# Fitting a Nanobody Loop to an Arginine-Lined Edge of Thioredoxin

The target was thioredoxin from a Dehalococcoidia bacterium, a member of a family of small proteins best known for reducing disulfide bonds in other proteins. The binder was a nanobody, a single antibody domain that usually grips its target through three variable loops. Both the structures and the verdicts on binding described here were predicted by computation; nothing was measured at the bench.

Target sequence: MEQGFQERSQASESVTYDLTLPEGQAAGGVTRVLTRNGKKLEVKVPDEIRSGQTLRLRNALKLTDGRDGDILVRVRIGDGSEGAVEAVTDSTFEAQVLKAPLPVLVDFWAPWCGPCRTLSPVVERLATVYGARVRFCKLNVDENPLASRKYQVMSVPTILLFKHGQIAGMSVGAVSEGELRTRIESVLSGK

Starting nanobody: QVQLQESGGGLVQPGGSLRLSCTASESIFRRKAMGWYRQISGKERELVARINSGSGSTDYSDSVKGRFTITRDNTKNTVYLQMNSLKRGDTAVYYCNADLGSGEYDIDIWGQGTQVTVSS

In silico complex, binder last:
Amino acid sequence: MEQGFQERSQASESVTYDLTLPEGQAAGGVTRVLTRNGKKLEVKVPDEIRSGQTLRLRNALKLTDGRDGDILVRVRIGDGSEGAVEAVTDSTFEAQVLKAPLPVLVDFWAPWCGPCRTLSPVVERLATVYGARVRFCKLNVDENPLASRKYQVMSVPTILLFKHGQIAGMSVGAVSEGELRTRIESVLSGK
Amino acid sequence: QVQLQESGGGLVQPGGSLRLSCTASESIFRRKAMGWYRQISGKERELVARINSGSGSTDYSDSVKGRFTITRDNTKNTVYLQMNSLKRGDTAVYYCNADLGSGEYDIDIWGQGTQVTVSS
Repeated sequence: MEQGFQERSQASESVTYDLTLPEGQAAGGVTRVLTRNGKKLEVKVPDEIRSGQTLRLRNALKLTDGRDGDILVRVRIGDGSEGAVEAVTDSTFEAQVLKAPLPVLVDFWAPWCGPCRTLSPVVERLATVYGARVRFCKLNVDENPLASRKYQVMSVPTILLFKHGQIAGMSVGAVSEGELRTRIESVLSGK
Repeated sequence: QVQLQESGGGLVQPGGSLRLSCTASESIFRRKAMGWYRQISGKERELVARINSGSGSTDYSDSVKGRFTITRDNTKNTVYLQMNSLKRGDTAVYYCNADLGSGEYDIDIWGQGTQVTVSS
């Protein structure tokens, strides 16, 4: 993680990084250097930016066909817990999901899963919207077979919503943002 | 953690109208420009409308010209998108956008999005 940057995804005309800043460093604005393909770019984070906001650096990415693309920088202030999708493992599942004080959305995914790549940006966007009321997690089923077996997750992507340590909702497949919003709102309004 | 607050999305029949609103902090609102992007399922986000903060000049994508109107209310730090004669192809998540400027390249940010669904 150089200067707080971590690459998260690359699309045909854009690349996305998470930028983690310590609490307090963002208060007066901050400049961080992103190094990509041997080239340095200064990223000026305005002091108005809050955790979970995404900066788009337009035309900052050189594409292989000679056109310019965009670099997206999702800013996380502090340890990055609010408004972010957290990795969860079989060993951390109880603490991160079952004993969480908030409802938890868990995205069961695998690196080989094409539809998972379609769903991932939707889940990340919803984490910025609902992050104060719902914890968002992702679990790699290849590396963490115990949780997927326990909850009988037979295909990816699968979304499970937990409330008070119990399943309160489920969505199988790469569903729309609207459908996920509806399921999240149902969990928040139930009981 | 959201500096742009959208509202006004929903379900509407073809030919109908909706008005989207986006409220920003004063410091964000008075930067270079405000506008709207949309993401139609399976596609990249695309510009819908933009209004320059200083001049008030507007820009629209070809697909919405004549049907959508962007306006701003400086006293409420709010931009509006009036969407008339809606078509099924307008179904998308609509994102408020703030162009912050900043020298060598433009930096902008988006809100969380509001769903607009046009269906019978």

Residues are numbered sequentially along each chain. The starting nanobody carried a third loop rich in acidic residues: Asp99, Glu104, Asp106 and Asp108, with Leu100, Tyr105, Ile107 and Ile109 among them. The model could not place this design on thioredoxin with any assurance, so none of its contacts could be trusted. It served as the first incumbent, the design against which each round of changes was judged.

## Tyrosine for Leu100, valine for Tyr105, threonine for Ile109

The first round altered three positions in the binder's third loop. Tyrosine in place of Leu100 added an aromatic ring, valine in place of Tyr105 removed one, and threonine in place of Ile109 put a hydroxyl group on a formerly all-hydrocarbon side chain. What the old residues touched was unknown.

The trio was less likely to bind than the incumbent, by the model, and the starting design was kept. The new residues could not be placed reliably either, so the contacts offered no explanation.

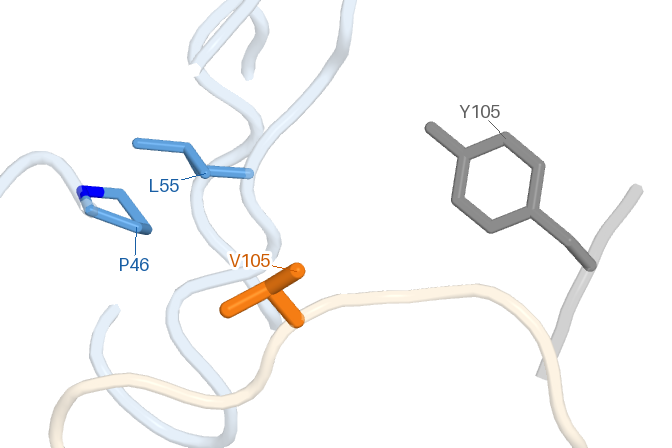
Valine in place of the binder's Tyr105, with the old side chain in gray, the new one in orange and the target's Pro46 and Leu55 in blue; the old binder is laid onto the new pose. Each close-up shows one of several predicted models, with close polar atoms joined by dashes; the description keeps to bonds found in a majority of the models.

## Phenylalanine for Ile28, leucine for Tyr105

This round paired a first-loop change, phenylalanine in place of Ile28, with leucine in place of Tyr105 in the third loop. Both new side chains were hydrophobic, and neither old one had a dependable contact.

The calculation disfavored the pair, and the starting design remained the incumbent. With the binder still not firmly placed, the loss could not be traced to either residue.

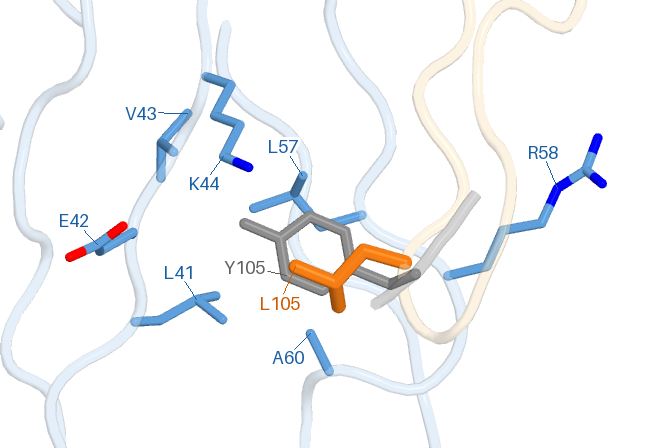
Leucine in place of the binder's Tyr105, with the target's Leu41, Glu42, Val43, Lys44, Leu57, Arg58 and Ala60.

## Asparagine for Asp99, proline for Ile109

Asparagine in place of Asp99 kept the side chain's size but removed its negative charge. Proline in place of Ile109 brought a rigid ring to the far end of the same loop. The old contacts were again unresolved.

Together the changes were predicted to be harmful, and the incumbent stood. No trustworthy contacts emerged; the lost charge and the stiffer backbone were both possible causes, and nothing separated them.

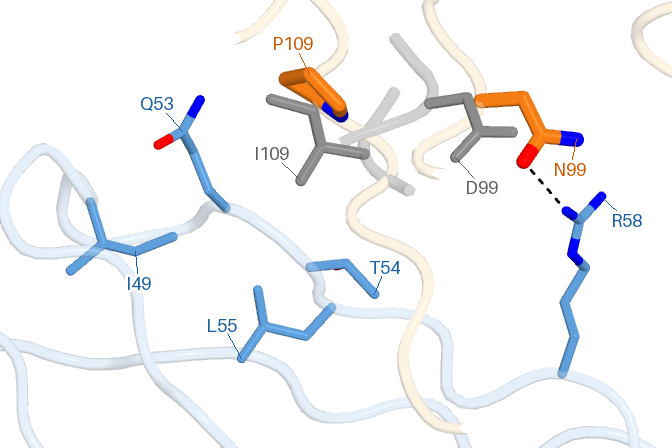
Proline in place of the binder's Ile109 and asparagine in place of Asp99, near the target's Ile49, Gln53, Thr54, Leu55 and Arg58.

## Glutamate for Asp106, glycine for Ile107

Glutamate in place of Asp106 preserved the charge on a longer side chain, while glycine in place of Ile107 removed a hydrophobic side chain altogether. Neither original residue had a settled partner on the target.

This pair was expected to reduce affinity, so the starting design was carried on. The pose stayed uncertain. Losing isoleucine's hydrophobic bulk may have contributed, but the longer acid came with it.

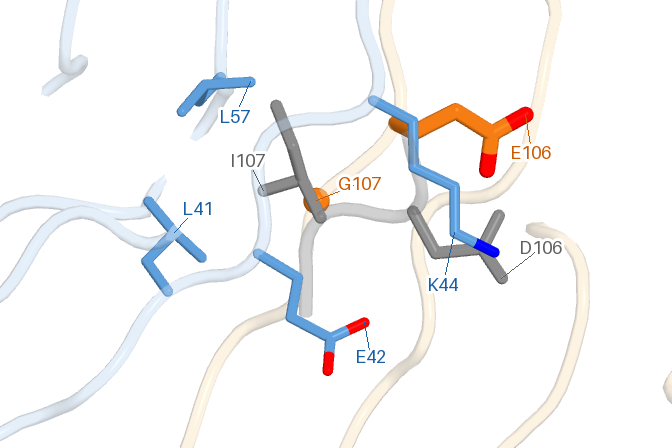
Glutamate in place of the binder's Asp106 and glycine in place of Ile107, with the target's Leu41, Glu42, Lys44 and Leu57; the old binder is laid onto the new pose.

## Asparagine for Ser27, glutamate for Asp108, leucine for Ile109

Here asparagine replaced Ser27 in the first loop, glutamate replaced Asp108, and leucine replaced Ile109. The last two were conservative: one kept the charge, the other the hydrophobic character. The starting contacts remained unknown.

By the model, the combination was less likely to bind, and the incumbent did not change. Without a reliable placement, there was no telling which of the three had cost it.

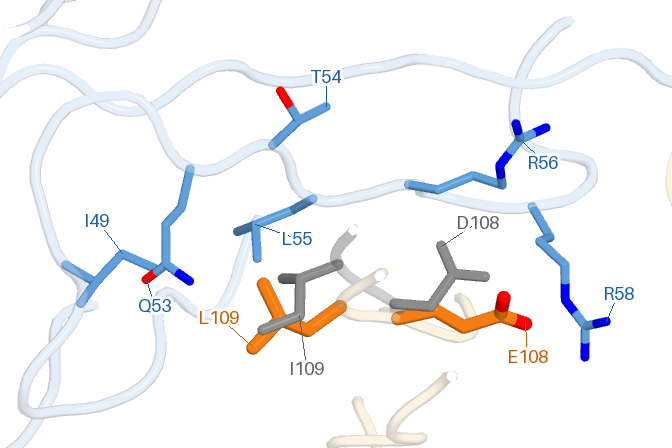
Glutamate in place of the binder's Asp108 and leucine in place of Ile109, with the target's Ile49, Gln53, Thr54, Leu55, Arg56 and Arg58.

## Tyrosine for Glu104, lysine for Tyr105

Tyrosine in place of Glu104 exchanged a negative charge for an aromatic ring, and lysine in place of the neighboring Tyr105 exchanged a ring for a positive charge. Neither old residue had a dependable contact.

The pair was predicted to be helpful, and this design became the new incumbent. Tyr104 now lay against the target's Lys44 and Pro46, while Lys105 held no lasting contact. An aromatic ring suits proline and the hydrocarbon part of lysine, which may explain some of the gain, though the two changes were not tested apart.

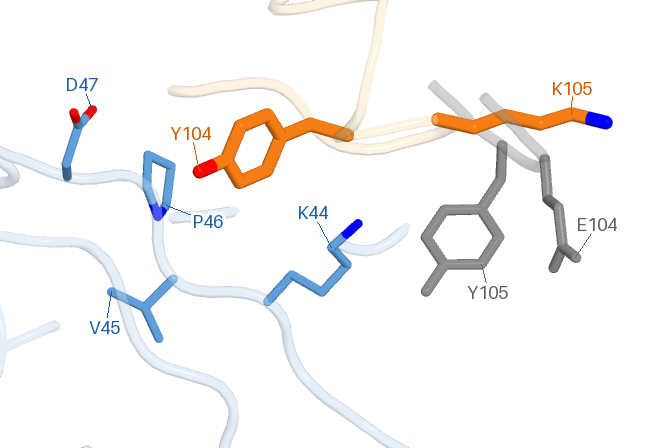
Lysine in place of the binder's Tyr105 and tyrosine in place of Glu104, with the target's Lys44, Val45, Pro46 and Asp47; the old binder is laid onto the new pose.

## Asparagine for Asp106, leucine for Ile109

In the incumbent, Asp106 made a salt bridge to the target's Arg58 and a hydrogen bond between the two backbones. Ile109 rested against the target's Gln53 and Leu55. Asparagine replaced the first and leucine the second.

The calculation favored the pair, which became the new incumbent. Asn106 kept the backbone bond but lost the salt bridge. Leu109 kept its neighbors and also reached the target's Ile49, a plausible hydrophobic gain. Elsewhere, the side chain of the binder's Gln3 gained a hydrogen bond to the backbone of the target's Asp47, while the binder's Glu44 lost its contact with the target's Glu13. Credit could not be divided between the changes.

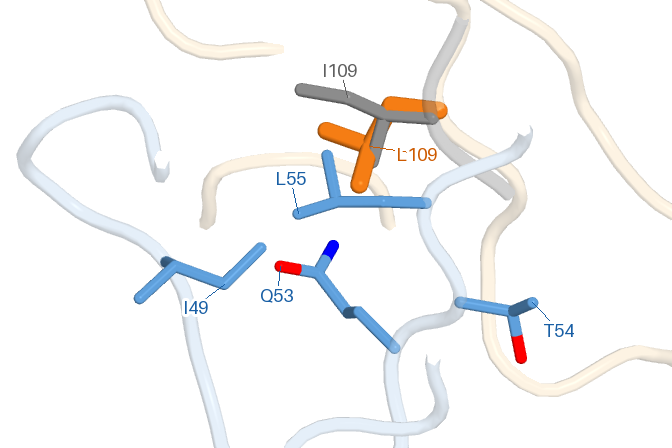
Leucine in place of the binder's Ile109, with the target's Ile49, Gln53, Thr54 and Leu55; the old binder is laid onto the new pose.

## Isoleucine for Tyr104, tyrosine for Asp108

Tyr104 still lay against the target's Lys44 and Pro46. Asp108 formed salt bridges with the target's Arg56 and Arg58, and also packed against Arg56 and shared a backbone-to-backbone hydrogen bond with it. Isoleucine replaced Tyr104, and tyrosine replaced Asp108.

The result was much less likely to bind, by the model, and the incumbent was retained. The pose was no longer dependable. Tyrosine could not supply the negative charge that had faced two arginines, a likely part of the loss, though isoleucine may have added to it.

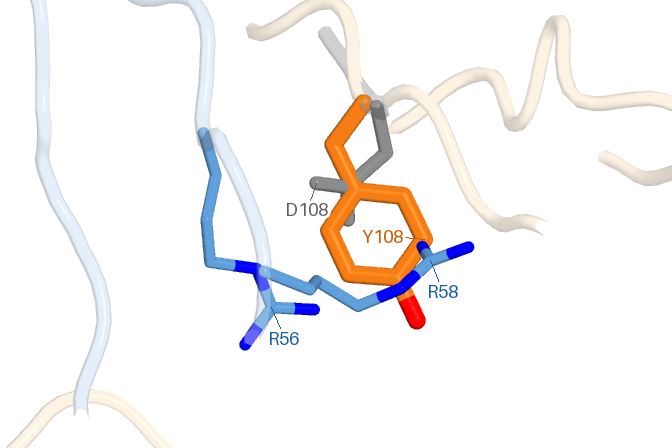
Tyrosine in place of the binder's Asp108, with the target's Arg56 and Arg58; the variant is laid onto the earlier design's pose.

## Lysine for Arg31, glutamate for Asp99, glycine for Asn106

First-loop Arg31 had no stable contact with the target. Asp99 made a salt bridge to the target's Arg58, and Asn106 bonded to the same arginine, backbone to backbone. Lysine, glutamate and glycine took their places in that order.

This trio was predicted to be harmful, and the incumbent stayed. Yet Glu99 kept the salt bridge, Gly106 kept the backbone bond, and Lys31 was as idle as Arg31. The one listed loss was a hydrogen bond from the side chain of the binder's Gln3 to the backbone of the target's Ile49, too little to explain the verdict securely.

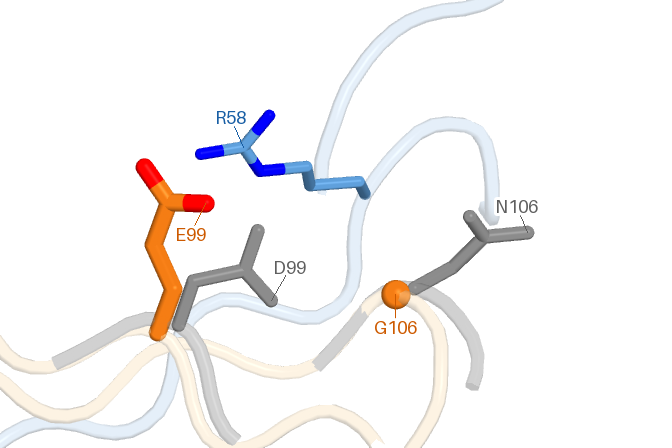
Glycine in place of the binder's Asn106 and glutamate in place of Asp99, with the target's Arg58, in the round that also changed Arg31.

## Glutamate for Asp99, glycine for Asn106

This round repeated two of those changes on the same incumbent and left Arg31 alone. The old residues were Asp99, with its salt bridge to the target's Arg58, and Asn106, with its backbone bond there.

The pair was expected to reduce affinity, and the incumbent held. Both contacts with Arg58 survived. The backbone of the binder's Leu4 gained a hydrogen bond to the target's Gln53, while Gln3 again lost its bond to the backbone of Ile49. Keeping Arg31 had not rescued the design, and the contacts did not show why.

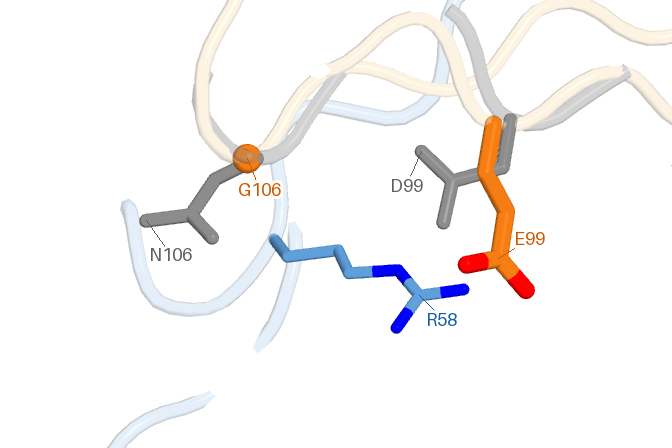
Glycine in place of the binder's Asn106 and glutamate in place of Asp99, with the target's Arg58, while Arg31 was unchanged.

## Lysine for Arg31, glycine for Asn106

Now Asp99 was left intact, while lysine replaced the idle Arg31 and glycine replaced Asn106, whose backbone bonded to that of the target's Arg58.

The pair was predicted to be harmless, with no real change either way, and the incumbent was kept. Gly106 held the backbone bond, which does not depend on a particular side chain. Adding glutamate at position 99 to this same pair had given a worse prediction, so the longer acid was the probable burden in that setting.

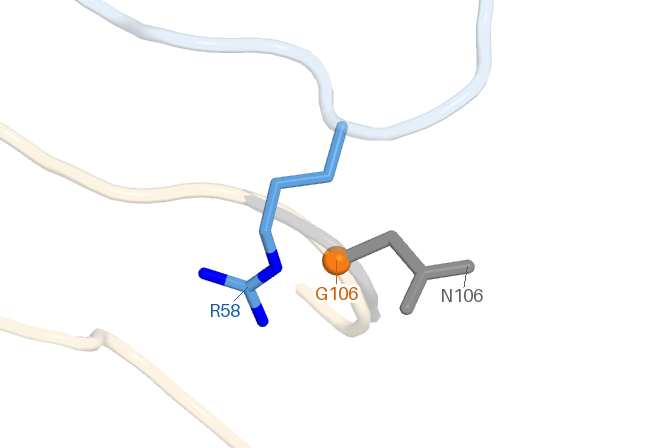
Glycine in place of the binder's Asn106, with the target's Arg58.

## Valine for Leu100, phenylalanine for Tyr104, serine for Leu109

Three contact residues changed together. Leu100 touched the target's Pro46, Tyr104 touched Lys44 and Pro46, and Leu109 packed against Ile49, Gln53 and Leu55. Valine, phenylalanine and serine replaced them.

The calculation strongly disfavored the trio, and the incumbent remained. None of the new residues could be placed reliably. Serine is too small and polar to replace leucine's hydrophobic surface, a likely contributor, but the other two changes could not be cleared.

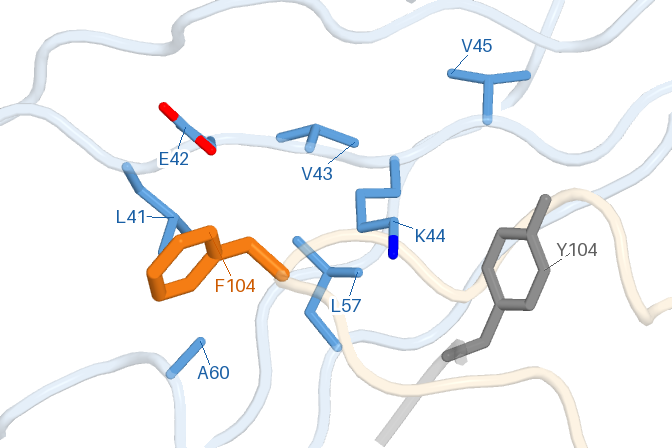
Phenylalanine in place of the binder's Tyr104, with the target's Leu41, Glu42, Val43, Lys44, Val45, Leu57 and Ala60; the variant is laid onto the earlier design's pose.

## Proline for Lys32, glycine for Ser102, glycine for Asn106

Lys32 in the first loop and Ser102 in the third had no stable contact with the target, while Asn106 kept its backbone bond to Arg58. Proline replaced Lys32, and glycine replaced both of the others.

The trio was much more likely to bind, by the model, and became the new incumbent. Gly106 kept its bond, Gly102 only grazed Arg58, and Pro32 touched nothing steadily. The backbone of the binder's Gly101 gained a hydrogen bond to Arg58, and Leu4, through its backbone, and Gln5 gained bonds to the target's Arg50. In exchange, Leu100 left Pro46, Gly103 lost a backbone bond to Lys44, and Gln3 lost its bond to the backbone of Ile49. Glycine's flexibility may have helped the loop resettle, but proline's share is unknown.

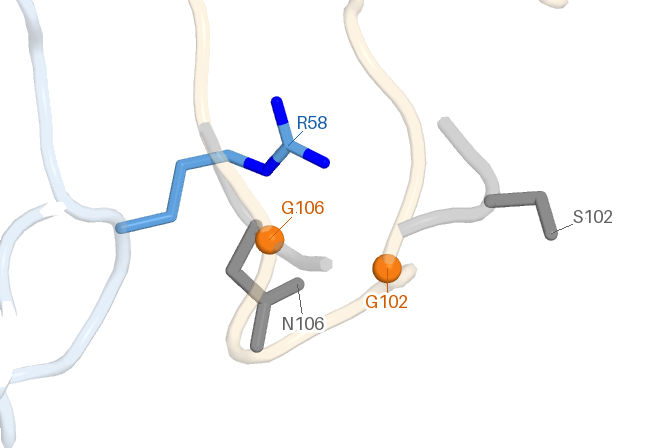
Glycine in place of the binder's Asn106 and Ser102, with the target's Arg58.

## Lysine for Arg31, glutamate for Asp99

Arg31 still lacked a stable partner, and Asp99 still had its salt bridge to the target's Arg58. Lysine and glutamate replaced them, each preserving the charge.

The prediction was essentially level, and the incumbent was not replaced. Glu99 kept the salt bridge, consistent with the conserved charge. The backbones of Gly101 and Gly103 lost hydrogen bonds to Arg58, and Gln3 exchanged its packing against the target's Glu48 for a side-chain hydrogen bond to that residue's backbone.

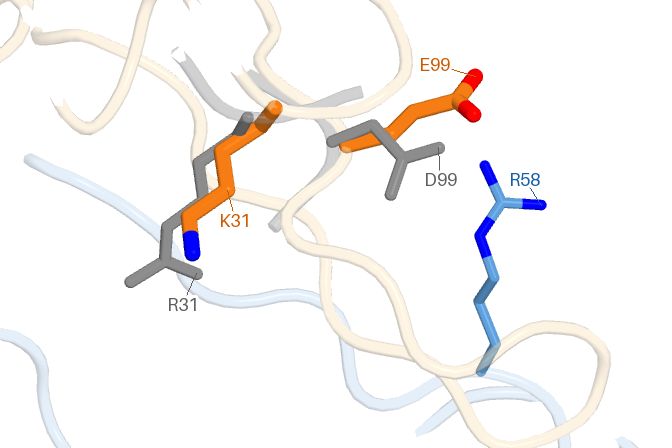
Glutamate in place of the binder's Asp99 and lysine in place of Arg31, with the target's Arg58.

## Leucine for Gly106, serine for Ile107

Gly106 shared a backbone-to-backbone hydrogen bond with the target's Arg58. Ile107 packed against the target's Leu57 and bonded to Arg58 through its own backbone. Leucine replaced the glycine, and serine the isoleucine.

The changes were predicted to be severely harmful, and the incumbent stayed in place. The placement became unreliable. Serine offers little hydrophobic surface for Leu57, a reasonable partial cause, although leucine's added bulk at 106 could also have mattered.

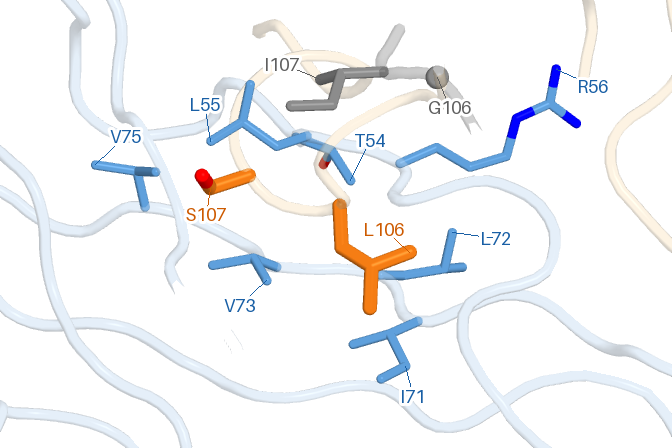
Leucine in place of the binder's Gly106 and serine in place of Ile107, with the target's Thr54, Leu55, Arg56, Ile71, Leu72, Val73 and Val75; the variant is laid onto the earlier design's pose.

## Serine for Gly102, valine for Tyr104

Gly102 only brushed the target's Arg58. Tyr104 now did more, in a new place: it packed against the target's Asn59 and Asp68, hydrogen-bonded to Asp68, and bonded to Asn59 through its backbone. Serine and valine replaced the two.

The pair was expected to reduce affinity greatly, and the incumbent was kept. Val104 retained its contacts with Asn59 but lost Asp68, as might be expected of a smaller side chain with no hydroxyl group. Ser102 made no lasting contact. Nearby, Lys105 lost a side-chain bond to the backbone of Asn59, Ile107 a backbone bond to Arg58, and Asp108 its packing against Arg58.

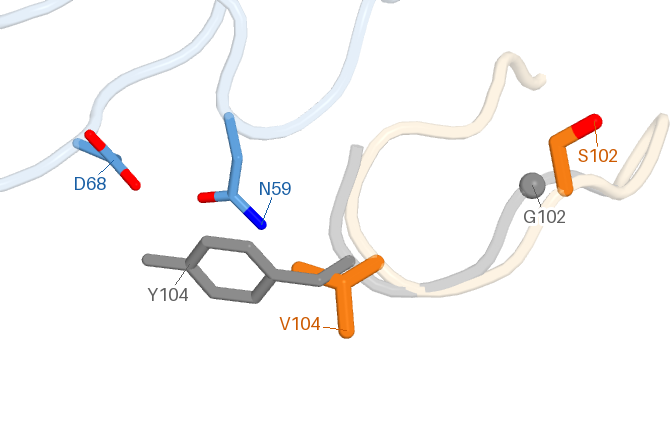
Valine in place of the binder's Tyr104 and serine in place of Gly102, with the target's Asn59 and Asp68.

## The best design

The overall best was the design with proline at 32, glycine at 102 and 106, tyrosine at 104, lysine at 105 and leucine at 109. It was much more likely to bind than the starting nanobody, by the model, and its predicted pose carried moderate confidence.

Final nanobody: QVQLQESGGGLVQPGGSLRLSCTASESIFRRPAMGWYRQISGKERELVARINSGSGSTDYSDSVKGRFTITRDNTKNTVYLQMNSLKRGDTAVYYCNADLGGGYKGIDLWGQGTQVTVSS

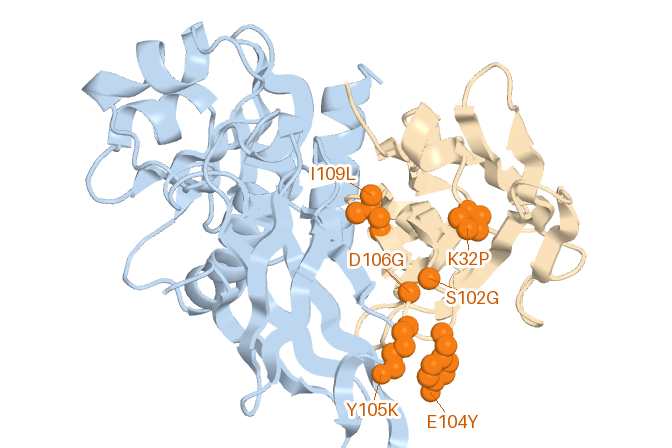
The whole final complex, with the target in pale blue, the binder in pale orange and the side chains that differ from the start as orange spheres.

## What this target wants from a binder

The predictions favor a third loop that answers the target's arginines with acid and its hydrophobic strand residues with hydrocarbon. Asp108 faced both Arg56 and Arg58, and no replacement there fared well, though each came with other changes. An acid at 99 also suits Arg58. Aspartate is the safer choice, since glutamate was costly in one setting and tolerated in another.

Position 104 favors tyrosine. Isoleucine, phenylalanine and valine all accompanied large predicted losses, always with partners. Isoleucine at 107 suits Leu57, and glycine or serine there came with losses. Leucine at 109 suits Gln53 and Leu55; threonine, proline and serine did poorly in combination. Leucine itself failed in one early combination, so its value may depend on its surroundings.

Position 106 contributes mainly through its backbone. Glycine fits the best design, while leucine is best avoided. Glycine at 102 and proline at 32 belong to the best design, but their separate effects remain unknown.

Beyond the loop, the final model also drew on the binder's framework. Trp110 packed against the target's Thr54, Arg56 and Leu72, and Gln112 hydrogen-bonded to Arg50 and Arg133. These positions were never varied, so keeping them is prudent rather than proven.